Mutating an antibody Fv against a BPL/LPL catalytic domain-containing protein

Target sequence: MIITTIKPYSLEEIKKLKEEFGLYIKTVIDIKKKICSAGMKLHFEGEQILISQESDQINIWGGGVDLQTKTIDFNAIINIRPRDNNRTNVIQDPKIQVEYEKLTKHFFKEIL

Starting Fv, with heavy (HC) and light (LC) chains each numbered sequentially: VH: EVQLQQSGPVLVKPGASVKISCKASGYNLDNYVMHWVRQSNGKSLEWIGRIVPLLDKPSYKHNFKDKASLTVDKSSSTAYMELHSLTSEDSAVYYCARFDFDYWGQGTTLTVSS VL: QAVVTQESALTTSPGETVTLTCRSSTGLRKTSYRVNWVQEKPDHLFTGLIAGTSERLPGVPARFSGSLIGDKAALTITGAQTEDEAIYFCALWKKGLYVFGGGTKLTVL

This is the structural model for those sequences.
Amino acid sequence: MIITTIKPYSLEEIKKLKEEFGLYIKTVIDIKKKICSAGMKLHFEGEQILISQESDQINIWGGGVDLQTKTIDFNAIINIRPRDNNRTNVIQDPKIQVEYEKLTKHFFKEIL
Amino acid sequence: EVQLQQSGPVLVKPGASVKISCKASGYNLDNYVMHWVRQSNGKSLEWIGRIVPLLDKPSYKHNFKDKASLTVDKSSSTAYMELHSLTSEDSAVYYCARFDFDYWGQGTTLTVSS
Amino acid sequence: QAVVTQESALTTSPGETVTLTCRSSTGLRKTSYRVNWVQEKPDHLFTGLIAGTSERLPGVPARFSGSLIGDKAALTITGAQTEDEAIYFCALWKKGLYVFGGGTKLTVL
Repeated sequence: MIITTIKPYSLEEIKKLKEEFGLYIKTVIDIKKKICSAGMKLHFEGEQILISQESDQINIWGGGVDLQTKTIDFNAIINIRPRDNNRTNVIQDPKIQVEYEKLTKHFFKEIL
Repeated sequence: EVQLQQSGPVLVKPGASVKISCKASGYNLDNYVMHWVRQSNGKSLEWIGRIVPLLDKPSYKHNFKDKASLTVDKSSSTAYMELHSLTSEDSAVYYCARFDFDYWGQGTTLTVSS
Repeated sequence: QAVVTQESALTTSPGETVTLTCRSSTGLRKTSYRVNWVQEKPDHLFTGLIAGTSERLPGVPARFSGSLIGDKAALTITGAQTEDEAIYFCALWKKGLYVFGGGTKLTVL
């Protein structure tokens, strides 16, 4: 179950995500339009949903939330884009990583 | 199974307005752009516009900006197109279609007759 | 505005390879356009075939493929079948707008 939103996730939505995926929730964020998809088996699925809403791929980045440690993860295979100077699955640009972290905290503010 | 179910055929007089519905099932309406397209006389397709349901944000081809109004009701998973100031030249079959045009409604025949 | 042109009609036979083309009056640049292909069968049955110029949509038979050939988008049917008799539309995405071609009537004899 993928939940896509422009508002912080509710406790009920986070509960549903936790029931399906356990303590690690994958996220994909359009950092320009500030849209978040959460609760996918593969980050590619979240990326495709954002593209289906006219997000530009250059603004789409992936990561996750560890619900046990309450930490933010910046790893996703969709982050690998050598032509944009991201050569690993980690978000490498510090400005992008800061924005991704800020948005993740906003969307999951009920539990972070 | 993804389905787009449109409202039934409409016969109206010139100058009227009509609202066509498109009920989405088998997926989350908020996740996909919804397009609206018309086909006149079984010929070419005209793209009217699209709505981003999550953002409630429509956009229209220039010649339809004053003709069409696109909305969504997220609670009923239904997209709507209202057509204004109808003339006989607006007689056509109107379709909703999901992003990438992968799934289409069955069409709504609009007849504008004097 | 861009004008999108397709062949009005093509005829093929079962087992043959046929290519339908889609051309923009403003030209197709490799990174500027996304091309969709849609099939209309009798009784107004519309189905998507190709998105993103070359991505086959789920459930679409492998004989359908999309590509760019020079300055044209192409839909190729490798080993046409009688049920492929239909009208095929291309749609070009640019700057938040779609423009449909006039459609190609494919006859399979």

The structures and binding outcomes here are predictions, with no measurements behind them.

Round 1. HC D30T, Y32F, V33L and L54F go in together. HC Asp30 grazes target Gln53, and HC Tyr32 rests on target Ser52. HC Val33 makes a backbone-to-backbone hydrogen bond with that serine and touches target Gln53 and Glu54, while HC Leu54 lies against target Thr4, Thr5, Ile6 and Gln53. With these mutations, the binder is predicted to bind far less avidly than the incumbent, the starting design. No reliable pose emerges. Crowding at HC 33 or 54 is plausible, but no mutation can be singled out.

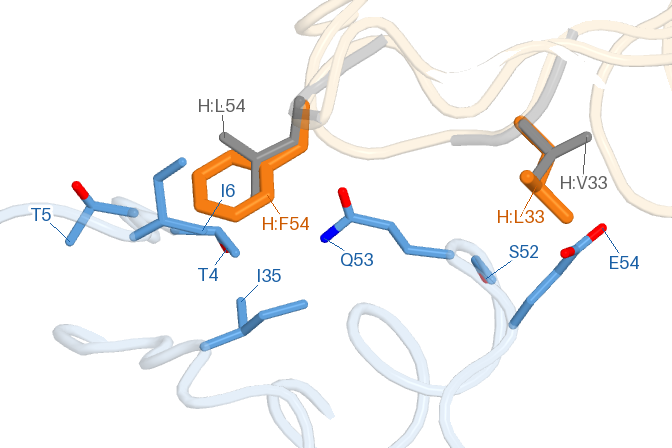
HC L54F and V33L overlaid on the earlier pose near target Thr4 to Ile6 and Ser52 to Glu54, with old side chains gray, new ones orange and target residues blue. Throughout, dashed lines are the polar contacts of just the one model drawn; the text counts only contacts that most of the models share.

Round 2. HC V33Y alone replaces the valine beside target Ser52, Gln53 and Glu54. All told, the variant is predicted to bind much more weakly, and its placement is uncertain. Where the backbone comes close enough to hydrogen-bond with the target, there is probably no room for an aromatic ring.

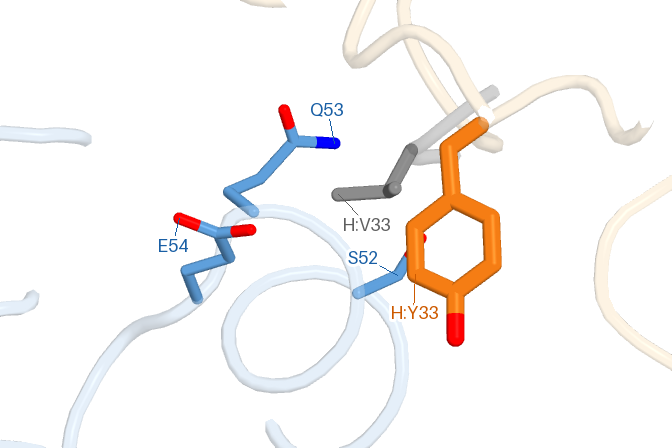
HC V33Y with target Ser52, Gln53 and Glu54.

Round 3. HC D100T changes a CDR-H3 aspartate that has no lasting contact with the target. In this model, it appears to leave the binder far worse at binding, without a dependable pose. Contacts do not explain this; the aspartate may help shape the loop carrying HC Phe99.

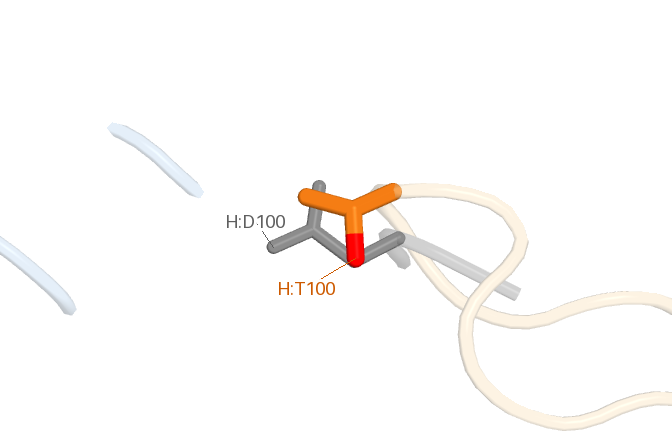
HC D100T, with no target residue close enough to draw.

Round 4. HC D30E, Y32S and R50H accompany LC W93Y. HC Asp30 skims target Gln53, HC Tyr32 touches target Ser52, and target Glu54 is salt-bridged to HC Arg50 and brushed by LC Trp93. Carrying these mutations, the binder forms a predicted interaction far weaker than the incumbent's. No pose is convincing. Histidine, shorter and mostly neutral, would struggle to keep the salt bridge, though the other mutations may contribute.

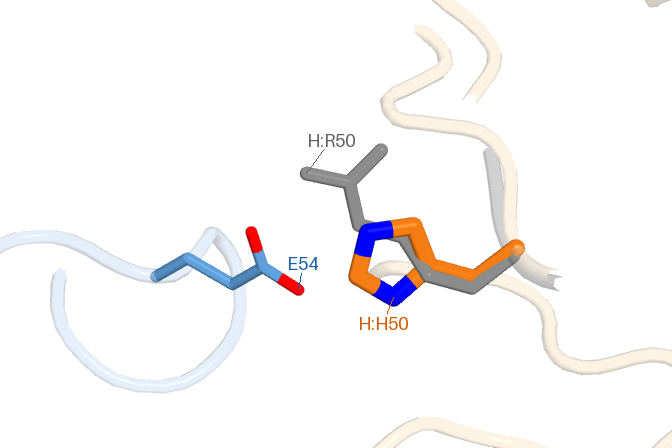
HC R50H overlaid on the earlier pose beside target Glu54.

Round 5. HC V33K, R50K and L54D are combined with LC R34V. HC Val33 sits against target Ser52 to Glu54, HC Arg50 pairs with target Glu54, HC Leu54 covers target Thr4 to Ile6 and Gln53, and LC Arg34 just reaches target Ile51. Once these mutations are made, the modelled interaction is severely undermined and the pose is unresolved. Burying charges in place of valine and leucine could be costly, although neither substitution is isolated.

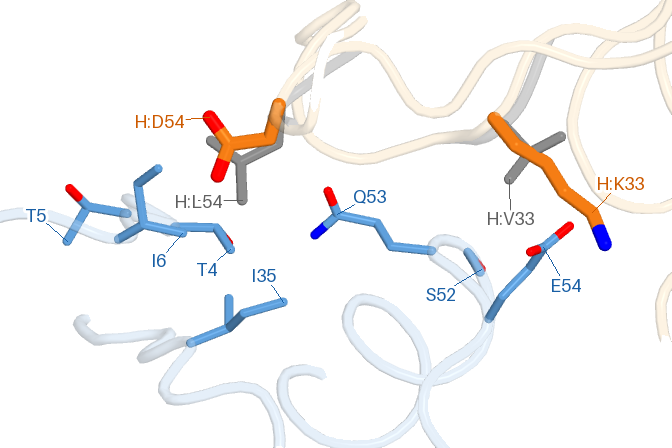
HC L54D and V33K overlaid on the earlier pose near target Thr4 to Ile6 and Ser52 to Glu54.

Round 6. HC L54P alters only the CDR-H2 leucine that spans target Thr4, Thr5, Ile6 and Gln53. With proline here, the binder is expected to bind far less avidly, and it cannot be docked reliably. Proline likely lacks the reach to cover this patch and may also distort the loop.

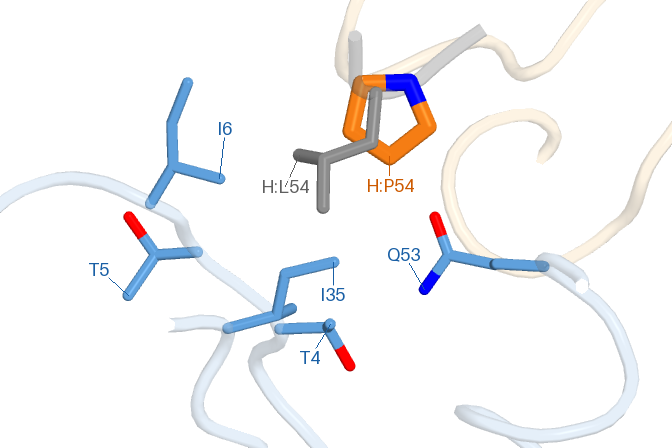
HC L54P overlaid on the earlier pose near target Thr4, Thr5, Ile6 and Gln53.

Round 7. This round combines HC Y32V, R50K, V52L and L54F. HC Tyr32 meets target Ser52, HC Arg50 pairs with target Glu54, HC Val52 lightly touches target Gln53 and Glu54, and HC Leu54 lies on the patch around target Thr5. All told, the variant is predicted to bind much more weakly, with no trustworthy pose. It shares HC L54F with round 1 and HC R50K with round 5, making both suspect without settling the cause.

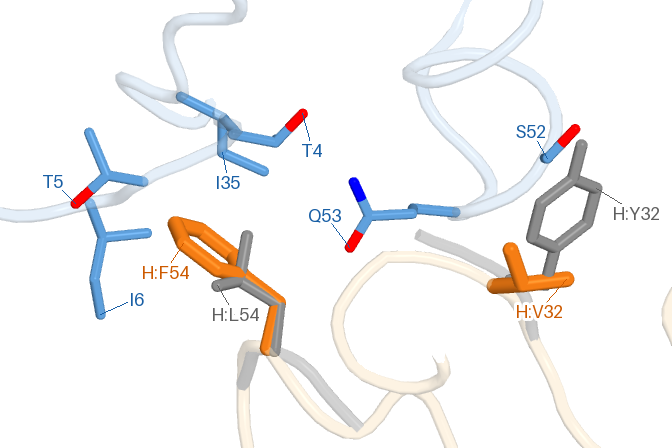
HC L54F and Y32V overlaid on the earlier pose near target Thr4 to Ile6, Ser52 and Gln53.

Round 8. The mutations are HC D30G, V52N, L54I and F99V. HC Asp30 and Val52 both graze target Gln53, the valine also reaching target Glu54. HC Leu54 covers target Thr4 to Ile6 and Gln53, and HC Phe99 leans on target Ile51 and Ser52. In this model, the set appears to leave the binder far worse at binding, its position undetermined. Shrinking the phenylalanine and moving the leucine's branch point could each spoil the nonpolar fit.

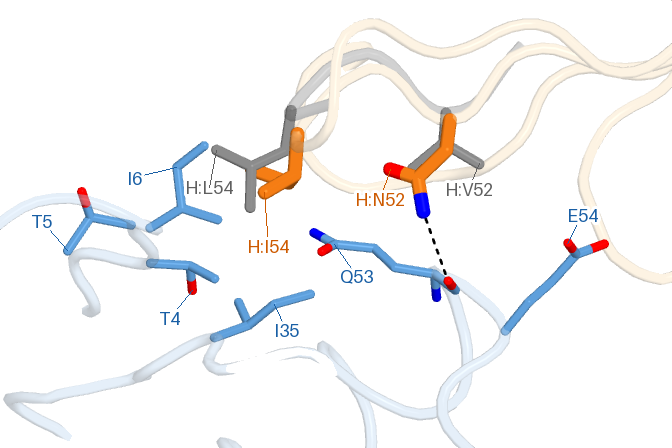
HC L54I and V52N near target Thr4 to Ile6, Gln53 and Glu54.

Round 9. HC L54G removes the side chain touching target Thr4, Thr5, Ile6 and Gln53. Carrying glycine, the binder forms a far weaker predicted interaction than the incumbent, and no firm pose is found. Together with round 6, this suggests that the leucine's hydrophobic surface helps anchor the complex.

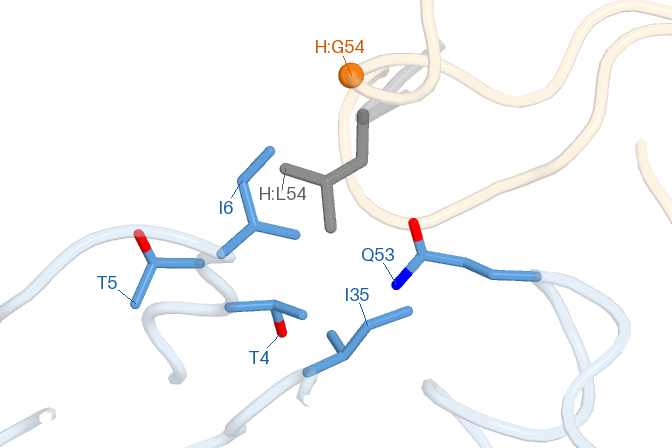
HC L54G overlaid on the earlier pose near target Thr4, Thr5, Ile6 and Gln53.

Round 10. HC Y32F and V33A are joined by LC R29N and Y33D. Both HC residues contact target Ser52, with HC Val33 also touching target Gln53 and Glu54; neither LC residue engages the target consistently. Once these mutations are made, the computed interaction is badly undermined, leaving no credible pose. The HC changes trim contacting side chains and the LC changes make CDR-L1 less positive, but their effects cannot be separated here.

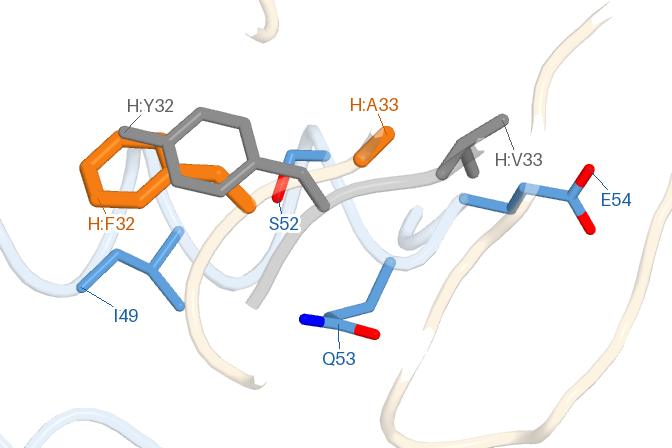
HC V33A and Y32F with target Ile49, Ser52, Gln53 and Glu54.

Round 11. LC R34N shortens and neutralizes an arginine that only brushes target Ile51. With this mutation, the binder is predicted to bind far less avidly, and its pose is unreliable. So faint a contact hardly explains the loss; the arginine may support the neighboring loops.

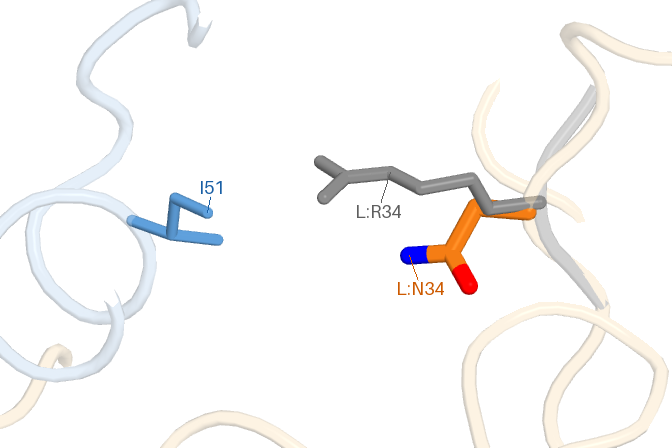
LC R34N overlaid on the earlier pose beside target Ile51.

Round 12. HC Y32F, V33A and V52L are combined with LC E55N. HC Tyr32 rests on target Ser52, HC Val33 hydrogen-bonds to it and touches target Gln53 and Glu54, and HC Val52 skims those last two. LC Glu55 has no regular target partner. All told, the variant is predicted to bind more strongly and becomes the incumbent.

HC Phe32 now lies against target Ile49, HC Ala33 keeps a backbone hydrogen bond to target Ser52, and HC Leu52 settles on target Gln53. LC Asn55 stays out of contact. HC Asn28 gains contact with target Met1 and a hydrogen bond to the target Ile2 backbone, while the HC Asp30 backbone bonds to target Gln53. HC Arg50 loses its packing against target Glu54 but keeps the salt bridge. Alanine may make room for the larger leucine, letting the loops reseat. Since the three HC mutations also appear in rounds 7 or 10, the benefit seems to depend on the combination.

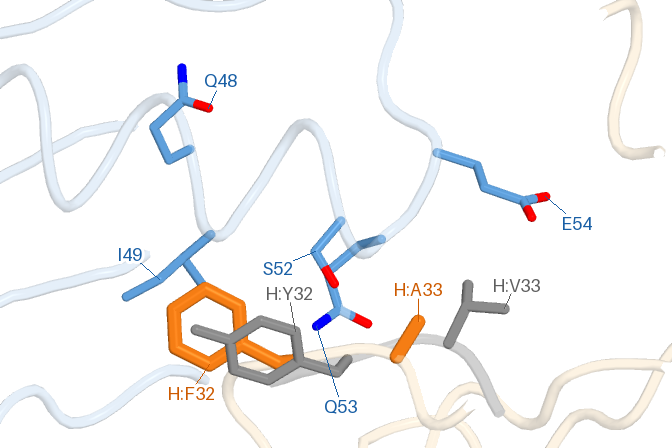
HC Y32F and V33A with target Gln48, Ile49 and Ser52 to Glu54.

Round 13. HC L29I changes a CDR-H1 leucine with no persistent target contact. In this model, it appears to leave the binder about as good at binding as the incumbent, and it is not kept. Isoleucine makes no lasting contact either, so the similar side chains probably play the same structural role.

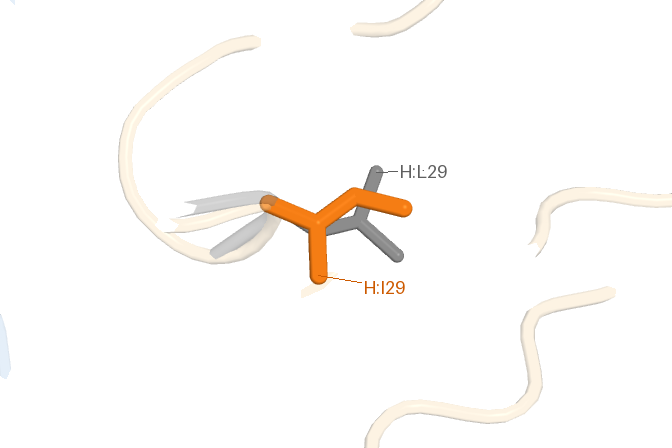
HC L29I, with no target residue near enough to show.

Round 14. HC L54R replaces the leucine still lying on target Thr4, Thr5, Ile6 and Gln53. Carrying arginine, the binder forms a predicted interaction much weaker than the incumbent's, with no well-defined pose. Length is apparently no substitute for a compact nonpolar shape, and this uncharged patch offers arginine no counter-charge.

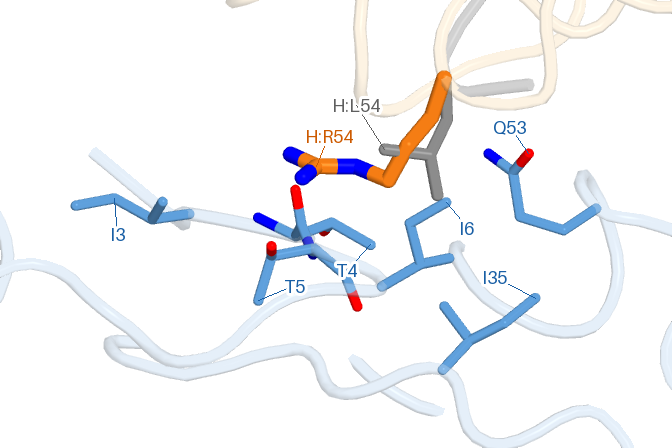
HC L54R overlaid on the earlier pose near target Ile3 to Ile6 and Gln53.

Round 15. HC F99I replaces the ring resting against target Ile51 and Ser52. Once this mutation is made, the modelled interaction is greatly undermined. HC Ile99 touches target Ser52 but misses Ile51, and HC Ala33 loses its hydrogen bond to target Ser52. The HC Asn31 backbone bonds to that serine instead, while target Glu54 gains contact with HC Leu52 and a salt bridge to HC Lys57, yet these do not compensate. The ring's reach probably keeps the binder seated on the helix, consistent with the valine variant of round 8.

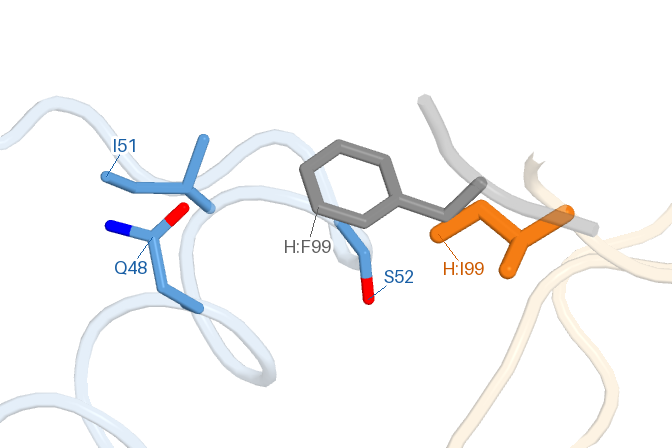
HC F99I with target Gln48, Ile51 and Ser52.

Round 16. LC G96K adds a side chain at a CDR-L3 position with no stable target contact. With this mutation, the binder is predicted to bind more avidly, and it becomes the incumbent. LC Lys96 lies against target Glu54, though it also approaches the like-charged target Lys33. No salt bridge is modelled for it, but added contact with an acidic residue plausibly outweighs the repulsion.

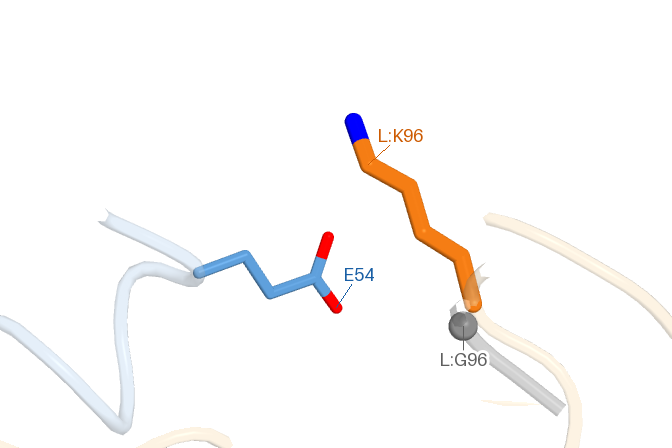
LC G96K with target Glu54.

Round 17. HC F32W enlarges the ring that touches target Ile49. All told, the variant is predicted to bind more strongly and takes over as the incumbent. HC Trp32 contacts target Gln48, Ile49 and Ser52. The broad indole likely helps by spanning a turn of the helix, covering both the tyrosine's and the phenylalanine's former partners.

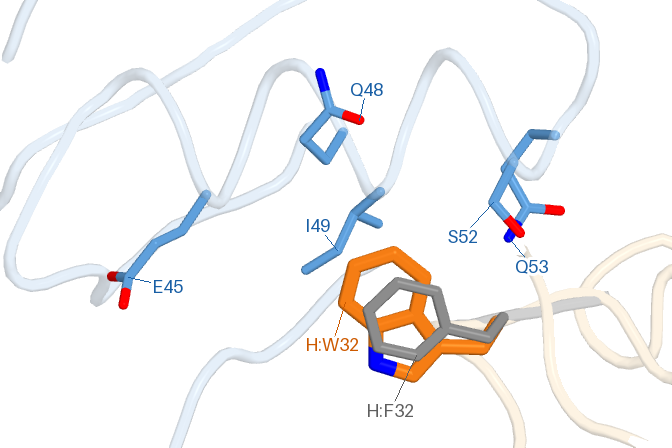
HC F32W with target Glu45, Gln48, Ile49, Ser52 and Gln53.

The best design overall carries HC Y32W, V33A and V52L with LC E55N and G96K. It has a confidently modelled interface and is predicted to bind far better than the starting design.

Final sequence: VH: EVQLQQSGPVLVKPGASVKISCKASGYNLDNWAMHWVRQSNGKSLEWIGRILPLLDKPSYKHNFKDKASLTVDKSSSTAYMELHSLTSEDSAVYYCARFDFDYWGQGTTLTVSS VL: QAVVTQESALTTSPGETVTLTCRSSTGLRKTSYRVNWVQEKPDHLFTGLIAGTSNRLPGVPARFSGSLIGDKAALTITGAQTEDEAIYFCALWKKKLYVFGGGTKLTVL

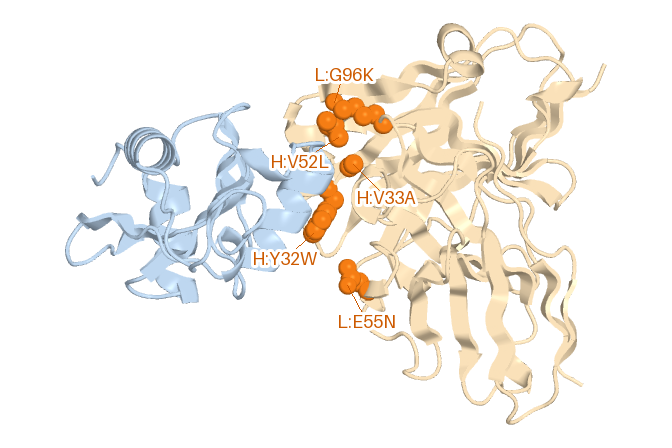
The final complex, with the target pale blue, the binder pale orange and side chains that differ from the start as orange spheres.

The predictions favor a binder that grips the target's helix from Gln48 to Gln53 along with its N-terminal stretch. The helix suits aromatics: tryptophan at HC 32 over target Gln48, Ile49 and Ser52, and phenylalanine at HC 99 against target Ile51 and Ser52. A small residue at HC 33, bonded through its backbone to target Ser52, works alongside leucine at HC 52. The patch of target Thr4 to Ile6 favors leucine at HC 54, with HC Leu55 adding contact to target Ile6. HC Asn28, Asp30 and Asn31 contribute contacts and hydrogen bonds around the target's N-terminus and Gln53, while target Glu54 suits the basic HC Arg50 and LC Lys96.

The predictions disfavor bulk at HC 33, a smaller branched residue at HC 99 and every tested replacement of HC Leu54. They also argue for keeping HC Asp100 and LC Arg34, which appear to matter despite little or no contact with the target.